The target is the hydrogenase maturation protease from Immundisolibacter, and the sequence used here may be one domain of it.

Target sequence: MRQRVLGIGNGARRDDGVGVWVAQALAARLGDSLDVRVLGDDGFQLVDALGGIDAALLIDAVQSGAPPGTVHRFDAAREPLPPALLRCSTHLLGVAEAVELARALGQLPARVAVYGIEGADFGLGEGLSAPVAAAAAGLVEELATNLTDPPCTNTP

Starting binder, a 92-residue minibinder: RPIEFLETPDYVEVRIDFDLRRNPRARDQIDLFVKIVARDDPDDTQRFRNIARDSIENNRDYEFDAAGMRILSRLDARRDILTLIIRRQLPQ

Predicted starting complex, target first:
């Protein structure tokens, strides 16, 4: 089974870097056994990165009005992503649009899990706000456990 | 908006602004789309790249089959917009 972790966002825009942060933390922790890619805001790059794999795990920031650090979970292989919950660039192909384009082209993986972390601060600068950093660290622990040892660590 | 996306039950439409001032990423986006549609096959990649180039240079519509789907490439040269229309394959 070929699986890929896709961290989406911009590390120079505070919480917009959370997907990148989680993906890089997983790569550092699990090493070369995990296929991890970091993508910016261009959905064509996402469609390209979805091709030729069996499972995709996407992490991105969201702005939906939920409390900062809220983790939203979606099964994008079964249902379209809600565009209102994910950041949508008015000048680029967004994540929800990219997933639907990949589906239309017959190139969407059989499994697509999407994790959206609610951001608080999207200003210029590096570093995550405190609630987003806490959520990101928790998600890294969850995903690292699930990716390395699925038979013995199912806590929920 | 340099890329516009329209979805219906029957098709997906992607519009790419290829004016390099409004969309400096246009060439990369078209190249990525070609790569995606060709599924990294080098012969199909070259064929689809030539179709995209010819559509833009000659202000001409093309219709072709790729990835099990019908794709229409349509140019609005007055607005520098390339429209890619991808018909969904419906199970019957």

Every structure and every binding outcome below is a prediction computed from modeled complexes of target and binder; none has been measured.

## Alanine 66 to leucine

The first variant makes a single replacement in the starting design, which serves as the baseline: alanine 66 to leucine. Predicted affinity falls sharply, and the baseline stays as it is. Alanine 66 sits on the binder's third strand and has no lasting contact with the target, so no lost interaction accounts for the drop. With leucine there, the model no longer settles on a binding arrangement that can be trusted. A likely reason is size: leucine is much bulkier than alanine, and the extra volume may disturb the binder itself.

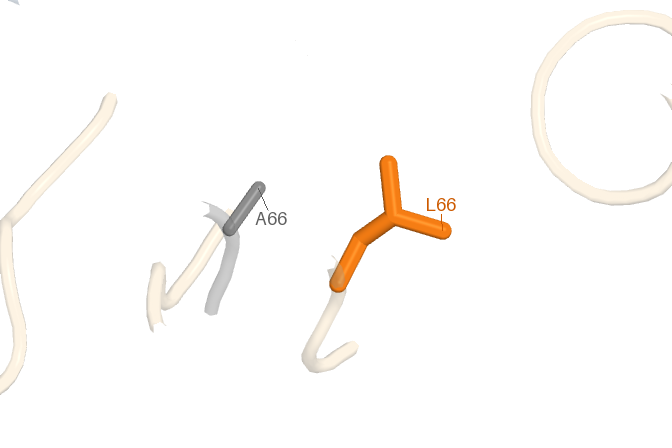
Alanine 66 to leucine in close-up, with the old side chain in gray, the new one in orange and target residues in blue wherever they are drawn; here none lies close enough to show. In every panel, a dashed line is a polar contact in that particular model; the text goes by what most predictions agree on, which may be fewer bonds.

## Isoleucine 3 to phenylalanine

Isoleucine 3, on the binder's first strand, becomes phenylalanine. This variant ranks far worse than the baseline, which is again kept. In the baseline, isoleucine 3 lies against the target's Phe44 and Leu93, a greasy pairing of the kind that usually helps an interface. Phenylalanine is just as water-averse, yet the model gives no dependable placement for the variant. Since both side chains are hydrophobic, the likelier problem is the larger, flat ring, which may not fit the space that isoleucine fills.

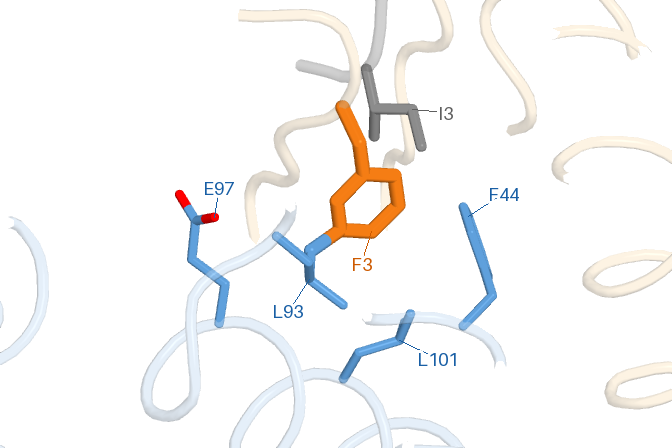
Isoleucine 3 to phenylalanine, shown with the target's Phe44, Leu93, Glu97 and Leu101.

## Alanine 77 to proline

The next replacement, alanine 77 to proline, falls in a binder loop. It is predicted to stabilize the complex by a large margin, and the variant becomes the new baseline. Neither alanine nor proline touches the target here, so the gain cannot come from a direct contact. The first strand does shift its contacts, though. Isoleucine 3 leaves the target's Phe44 and now meets Glu97 and Leu101 as well as Leu93. Phenylalanine 5 gives up Leu93 and reaches Ala104, while proline 2 loses His91. Proline is more rigid than alanine, so a steadier loop is a plausible cause, but the contacts do not prove it.

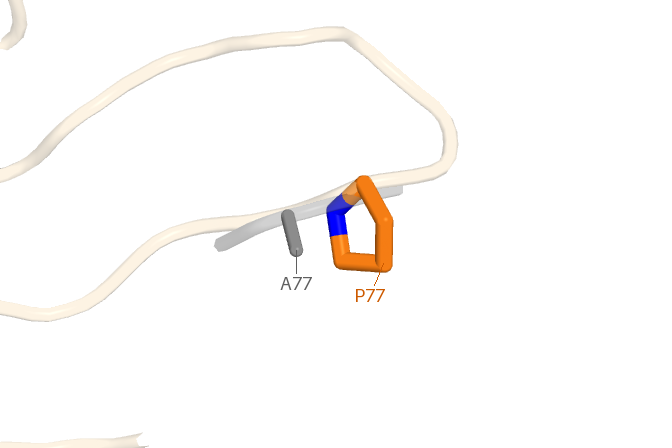
Alanine 77 to proline, at a loop position with no target residue close enough to draw.

## Methionine 69 to tyrosine

With proline 77 in place, methionine 69 on the fourth strand is changed to tyrosine. Predicted affinity falls sharply, so the baseline holds. Both side chains only graze the target's Leu105, and the visible differences lie elsewhere. Isoleucine 3 returns to Phe44 and loses Glu97 and Leu101; phenylalanine 5 returns to Leu93 and loses Ala104. Arginine 1 gains a salt bridge with Glu97, which evidently does not make up for the rest. Tyrosine is bulkier and more polar than methionine, and that may suit the edge of Leu105 poorly.

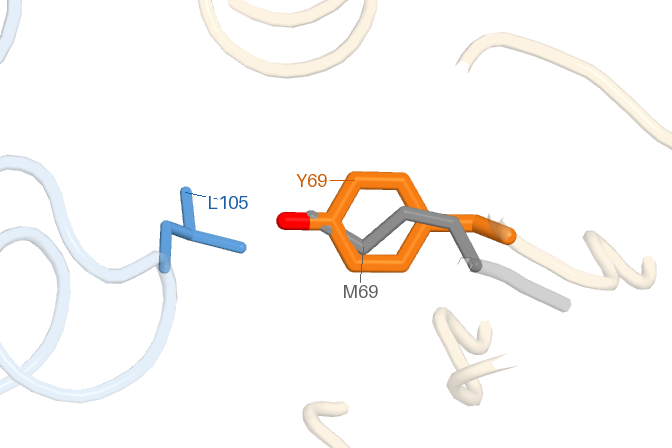
Methionine 69 to tyrosine, beside the target's Leu105.

## Arginine 88 to isoleucine

Arginine 88, on the fifth strand, is replaced by isoleucine. The change is predicted to destabilize the complex strongly, and it is not carried forward. In the baseline, the arginine side chain hydrogen-bonds to the backbone of the target's Ala104 and also rests on Leu105. Isoleucine touches both residues but cannot make a side-chain hydrogen bond. Valine 12 also loses Ala104, and lysine 35 loses its salt bridge with Asp48. The missing hydrogen bond is a reasonable suspect, though these other losses may contribute.

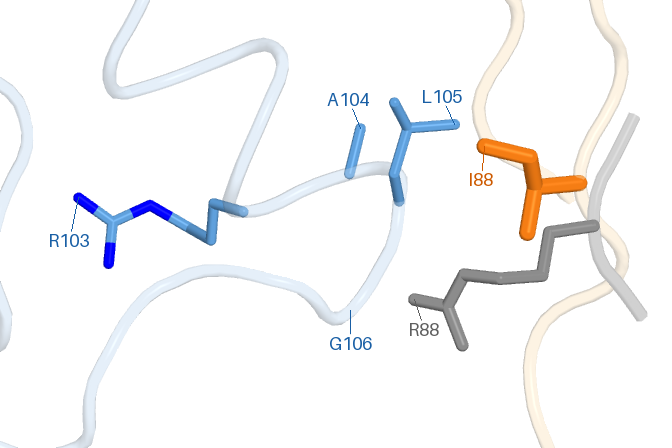
Arginine 88 to isoleucine, among the target's Arg103, Ala104, Leu105 and Gly106.

## Isoleucine 16 to leucine

On the second strand, isoleucine 16 gives way to leucine. Predicted affinity is essentially unchanged, and the baseline stays. Before and after, the side chain lies against the target's Phe44 and Leu101. The two residues are equally greasy and have the same number of atoms, which probably explains why the exchange matters so little. Lysine 35 loses its salt bridge with Asp48 in this variant, with no visible penalty overall.

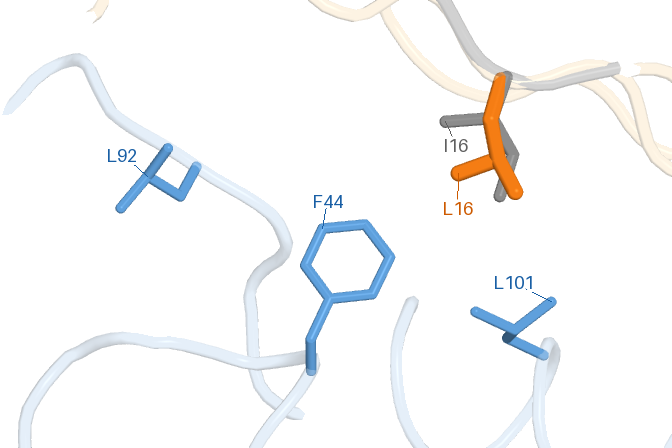
Isoleucine 16 to leucine, near the target's Phe44, Leu92 and Leu101.

## Phenylalanine 5 to asparagine

Phenylalanine 5, on the first strand, is swapped for asparagine. The variant ranks far worse than the baseline and is set aside. Phenylalanine 5 normally covers the target's Glu100, Leu101 and Ala104, whereas asparagine holds on to none of them. Isoleucine 3 also loses Leu101, and lysine 35 loses its bridge to Asp48. Asparagine 23 picks up a side-chain hydrogen bond to the backbone of His91, but this does not rescue the prediction. The simplest inference is that a small polar side chain cannot replace a large aromatic one against this mostly hydrophobic patch.

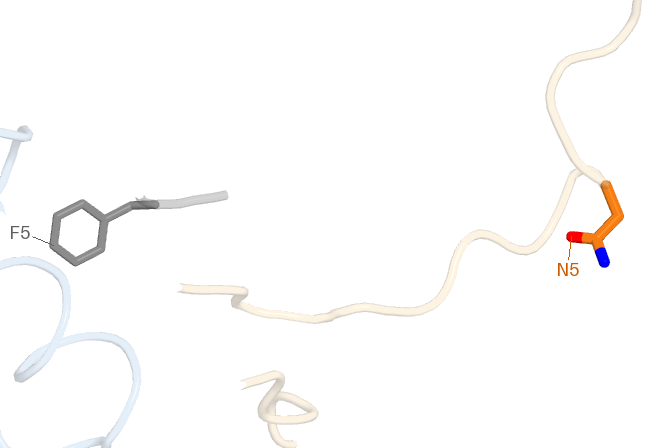
Phenylalanine 5 to asparagine, with the old binder laid onto the new pose and no target residue close enough to draw.

## Arginine 25 to leucine

Arginine 25, on the binder's first helix, becomes leucine. The variant ranks level with the baseline, which is left alone. Arginine 25 forms a salt bridge with the target's Asp41; leucine cannot, and it rests on His91 instead. The new contact may offset the lost charge pairing. At the least, the prediction suggests that this salt bridge is not essential.

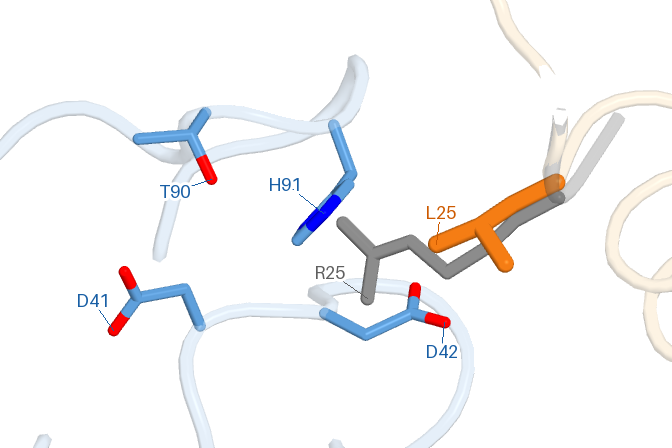
Arginine 25 to leucine, near the target's Asp41, Asp42, Thr90 and His91.

## Valine 34 to alanine

Valine 34 is also on the first helix, and here it is trimmed to alanine. Predicted affinity rises, and this variant becomes the new baseline, now carrying both proline 77 and alanine 34. Neither valine nor alanine has a lasting contact with the target. The only recorded change at the interface is a loss, as arginine 39 no longer rests on Gln107. The contacts therefore leave the improvement unexplained. Alanine is smaller and generally favors helices more than valine does, so a more comfortable helix is one possibility.

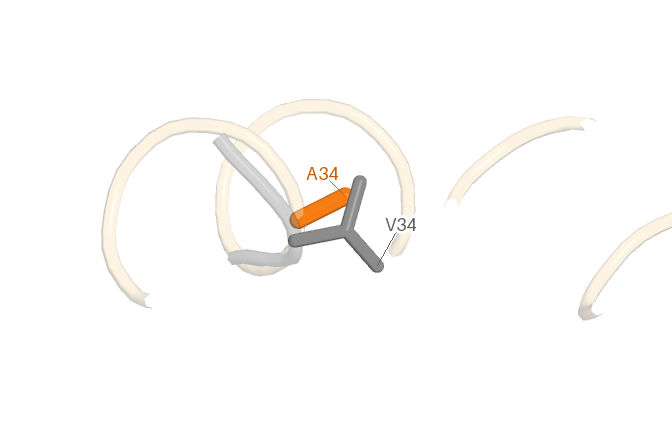
Valine 34 to alanine, at a helix position with no target residue close enough to draw.

## Phenylalanine 18 to lysine

In the updated baseline, phenylalanine 18 on the second strand is changed to lysine. Predicted affinity falls sharply, and the replacement is dropped. Phenylalanine 18 nestles against the target's Phe44 and Leu92, both hydrophobic. Once lysine takes its place, the model offers no reliable binding arrangement. Placing a positive charge where an aromatic ring meets greasy neighbors is the probable cause.

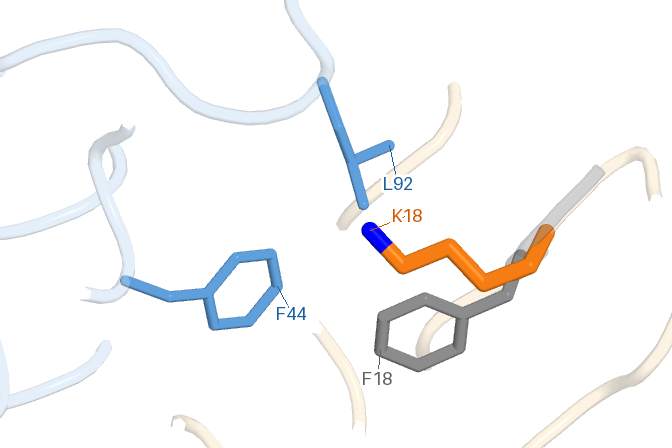
Phenylalanine 18 to lysine, with the variant laid onto the earlier design's pose beside the target's Phe44 and Leu92.

## Glutamine 29 to histidine

Glutamine 29, facing the target from the first helix, becomes histidine. This is predicted to destabilize the complex by a wide margin, and the baseline is retained. The glutamine side chain hydrogen-bonds to the target's Asp42 and lies against both Asp42 and Phe44. Histidine keeps only Phe44. The salt bridge between arginine 25 and Asp41 disappears too, but the earlier leucine 25 variant lost that bridge at little cost. The lost hold on Asp42 is thus the more likely contributor.

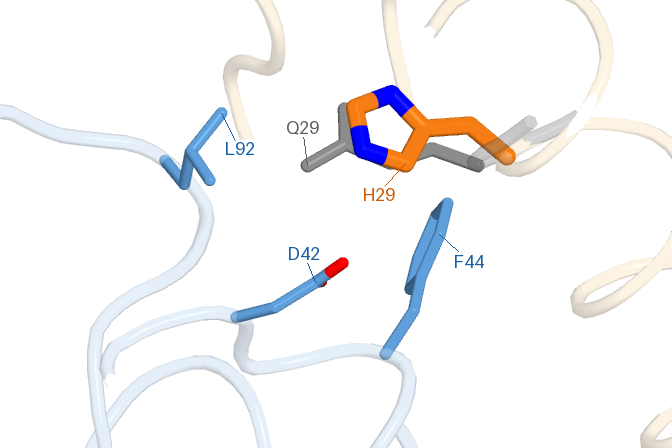
Glutamine 29 to histidine, near the target's Asp42, Phe44 and Leu92.

## Leucine 32 to tyrosine

Leucine 32, farther along the same helix, is replaced by tyrosine. The variant ranks worse than the baseline, which remains in place. On its own, the position looks improved: tyrosine touches Phe44, Gln45 and Asp48 just as leucine does, and adds a hydrogen bond to Asp48. Its neighbors pay for it. Isoleucine 16 loses Phe44, arginine 25 loses its bridge to Asp41, and glutamine 29 loses its hydrogen bond to Asp42, while isoleucine 36 gains Phe44. The larger tyrosine may be displacing these surroundings.

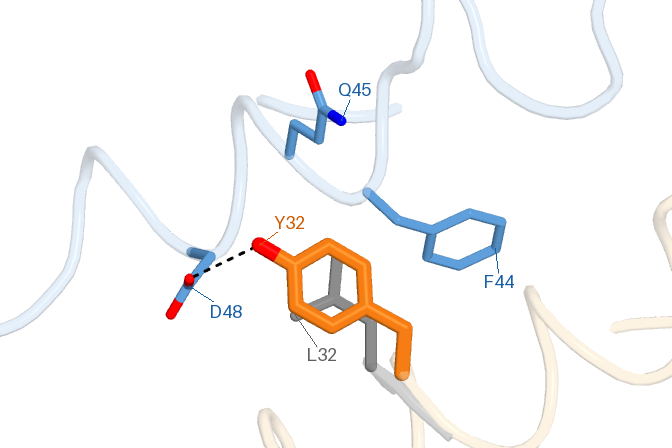
Leucine 32 to tyrosine, with the target's Phe44, Gln45 and Asp48.

## Arginine 39 to alanine

Arginine 39, in the loop after the first helix, is cut back to alanine. Predicted affinity holds steady, and the baseline does not change. The arginine side chain hydrogen-bonds to the backbone of the target's Leu105; alanine gives this up and merely brushes Gln107. The hydrogen bond seems to contribute little, perhaps because a long, charged side chain in a loop is costly to hold still.

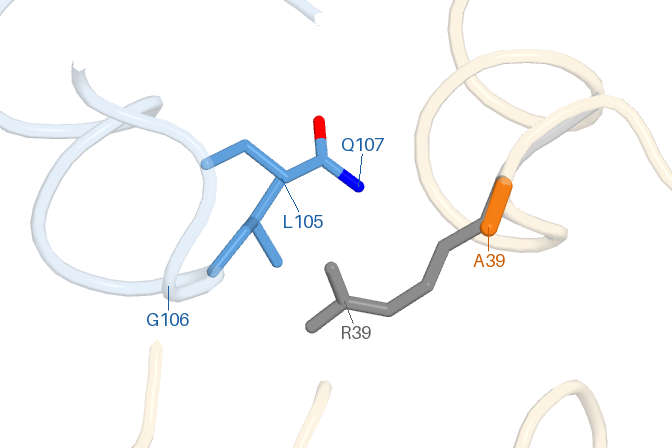
Arginine 39 to alanine, near the target's Leu105, Gly106 and Gln107.

## Arginine 39 to asparagine

The same arginine is now replaced by asparagine. The result is again about equal to the baseline, which stands. Asparagine is polar and could in principle form a hydrogen bond, but it is shorter than arginine and makes none to Leu105 here, only skimming Gln107. Taken with the alanine variant, this suggests that the position tolerates quite different side chains.

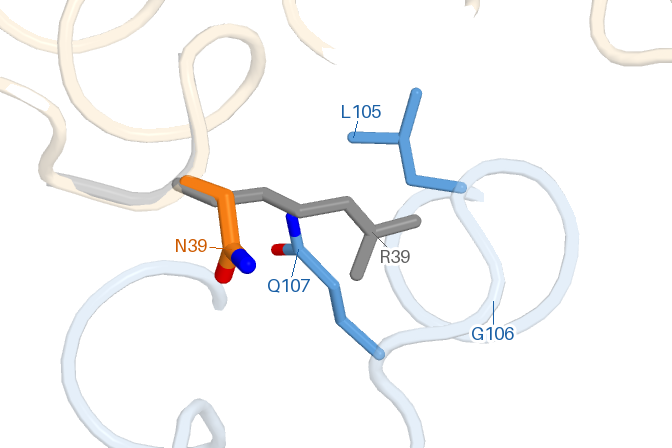
Arginine 39 to asparagine, near the target's Leu105, Gly106 and Gln107.

## Aspartate 40 to tyrosine

Next door in the loop, aspartate 40 becomes tyrosine. The variant performs on a par with the baseline and is not adopted. Aspartate 40 sits near the target's Asp48, a pairing of like charges that should be mildly unfavorable. Tyrosine removes the clash and lightly touches Gly52. Arginine 39 then swings from Leu105 to Asp48, forming a salt bridge, but phenylalanine 18 loses Leu92. These gains and losses may roughly cancel.

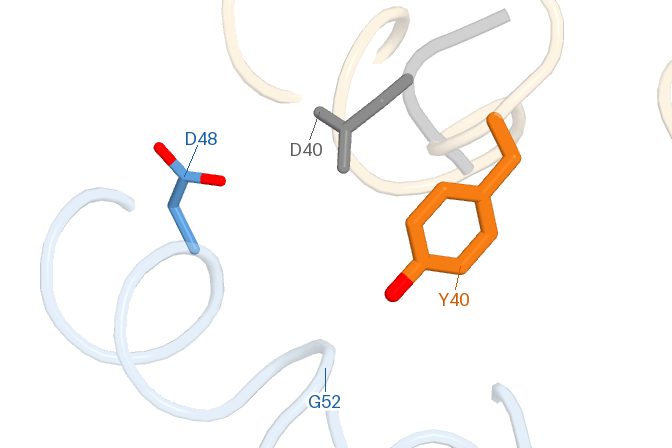
Aspartate 40 to tyrosine, near the target's Asp48 and Gly52.

## The best design

The best design is the baseline with alanine 77 to proline and valine 34 to alanine. It ranks far better than the starting design, although neither replacement touches the target.

Final binder: RPIEFLETPDYVEVRIDFDLRRNPRARDQIDLFAKIVARDDPDDTQRFRNIARDSIENNRDYEFDAAGMRILSRLDPRRDILTLIIRRQLPQ

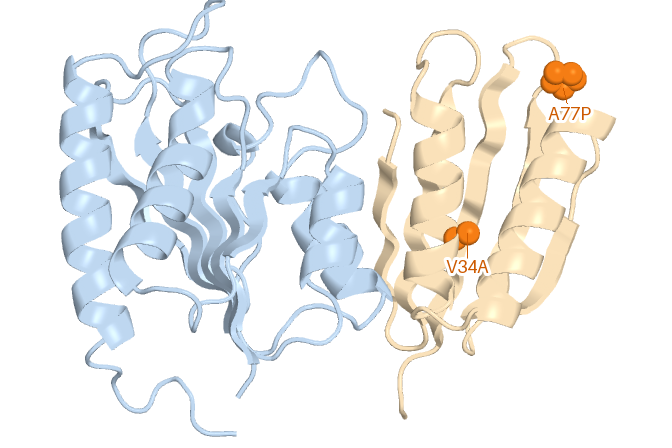
The whole final complex, with the target in pale blue, the binder in pale orange and the side chains that differ from the start as orange spheres.

## What this target wants from a binder

The predictions favor a hydrophobic face set against the target's Phe44, Leu92, Leu93, Leu101 and Ala104. Position 5 appears to need a large greasy side chain, as asparagine fares badly there, and position 18 should keep its phenylalanine rather than take a charge. Position 3 suits isoleucine better than the bulkier phenylalanine. Position 16 accepts either isoleucine or leucine.

Around this patch, a few polar contacts seem to matter more than others. Glutamine 29, which holds Asp42, is worth keeping, and so is arginine 88, which reaches the backbone of Ala104, though other contacts changed alongside both. Leucine is preferred to tyrosine at position 32, even though tyrosine gains a hydrogen bond. Methionine is preferred to tyrosine at position 69. By contrast, positions 25, 39 and 40 tolerate the changes tried, so their charges look optional.

The largest lesson lies away from the interface. Proline 77 and alanine 34 improve the predictions without touching the target, while leucine 66 harms them from a similarly remote spot. The predictions favor tuning the binder's own framework as carefully as its contacts, and avoiding added bulk or charge where the fit is already close.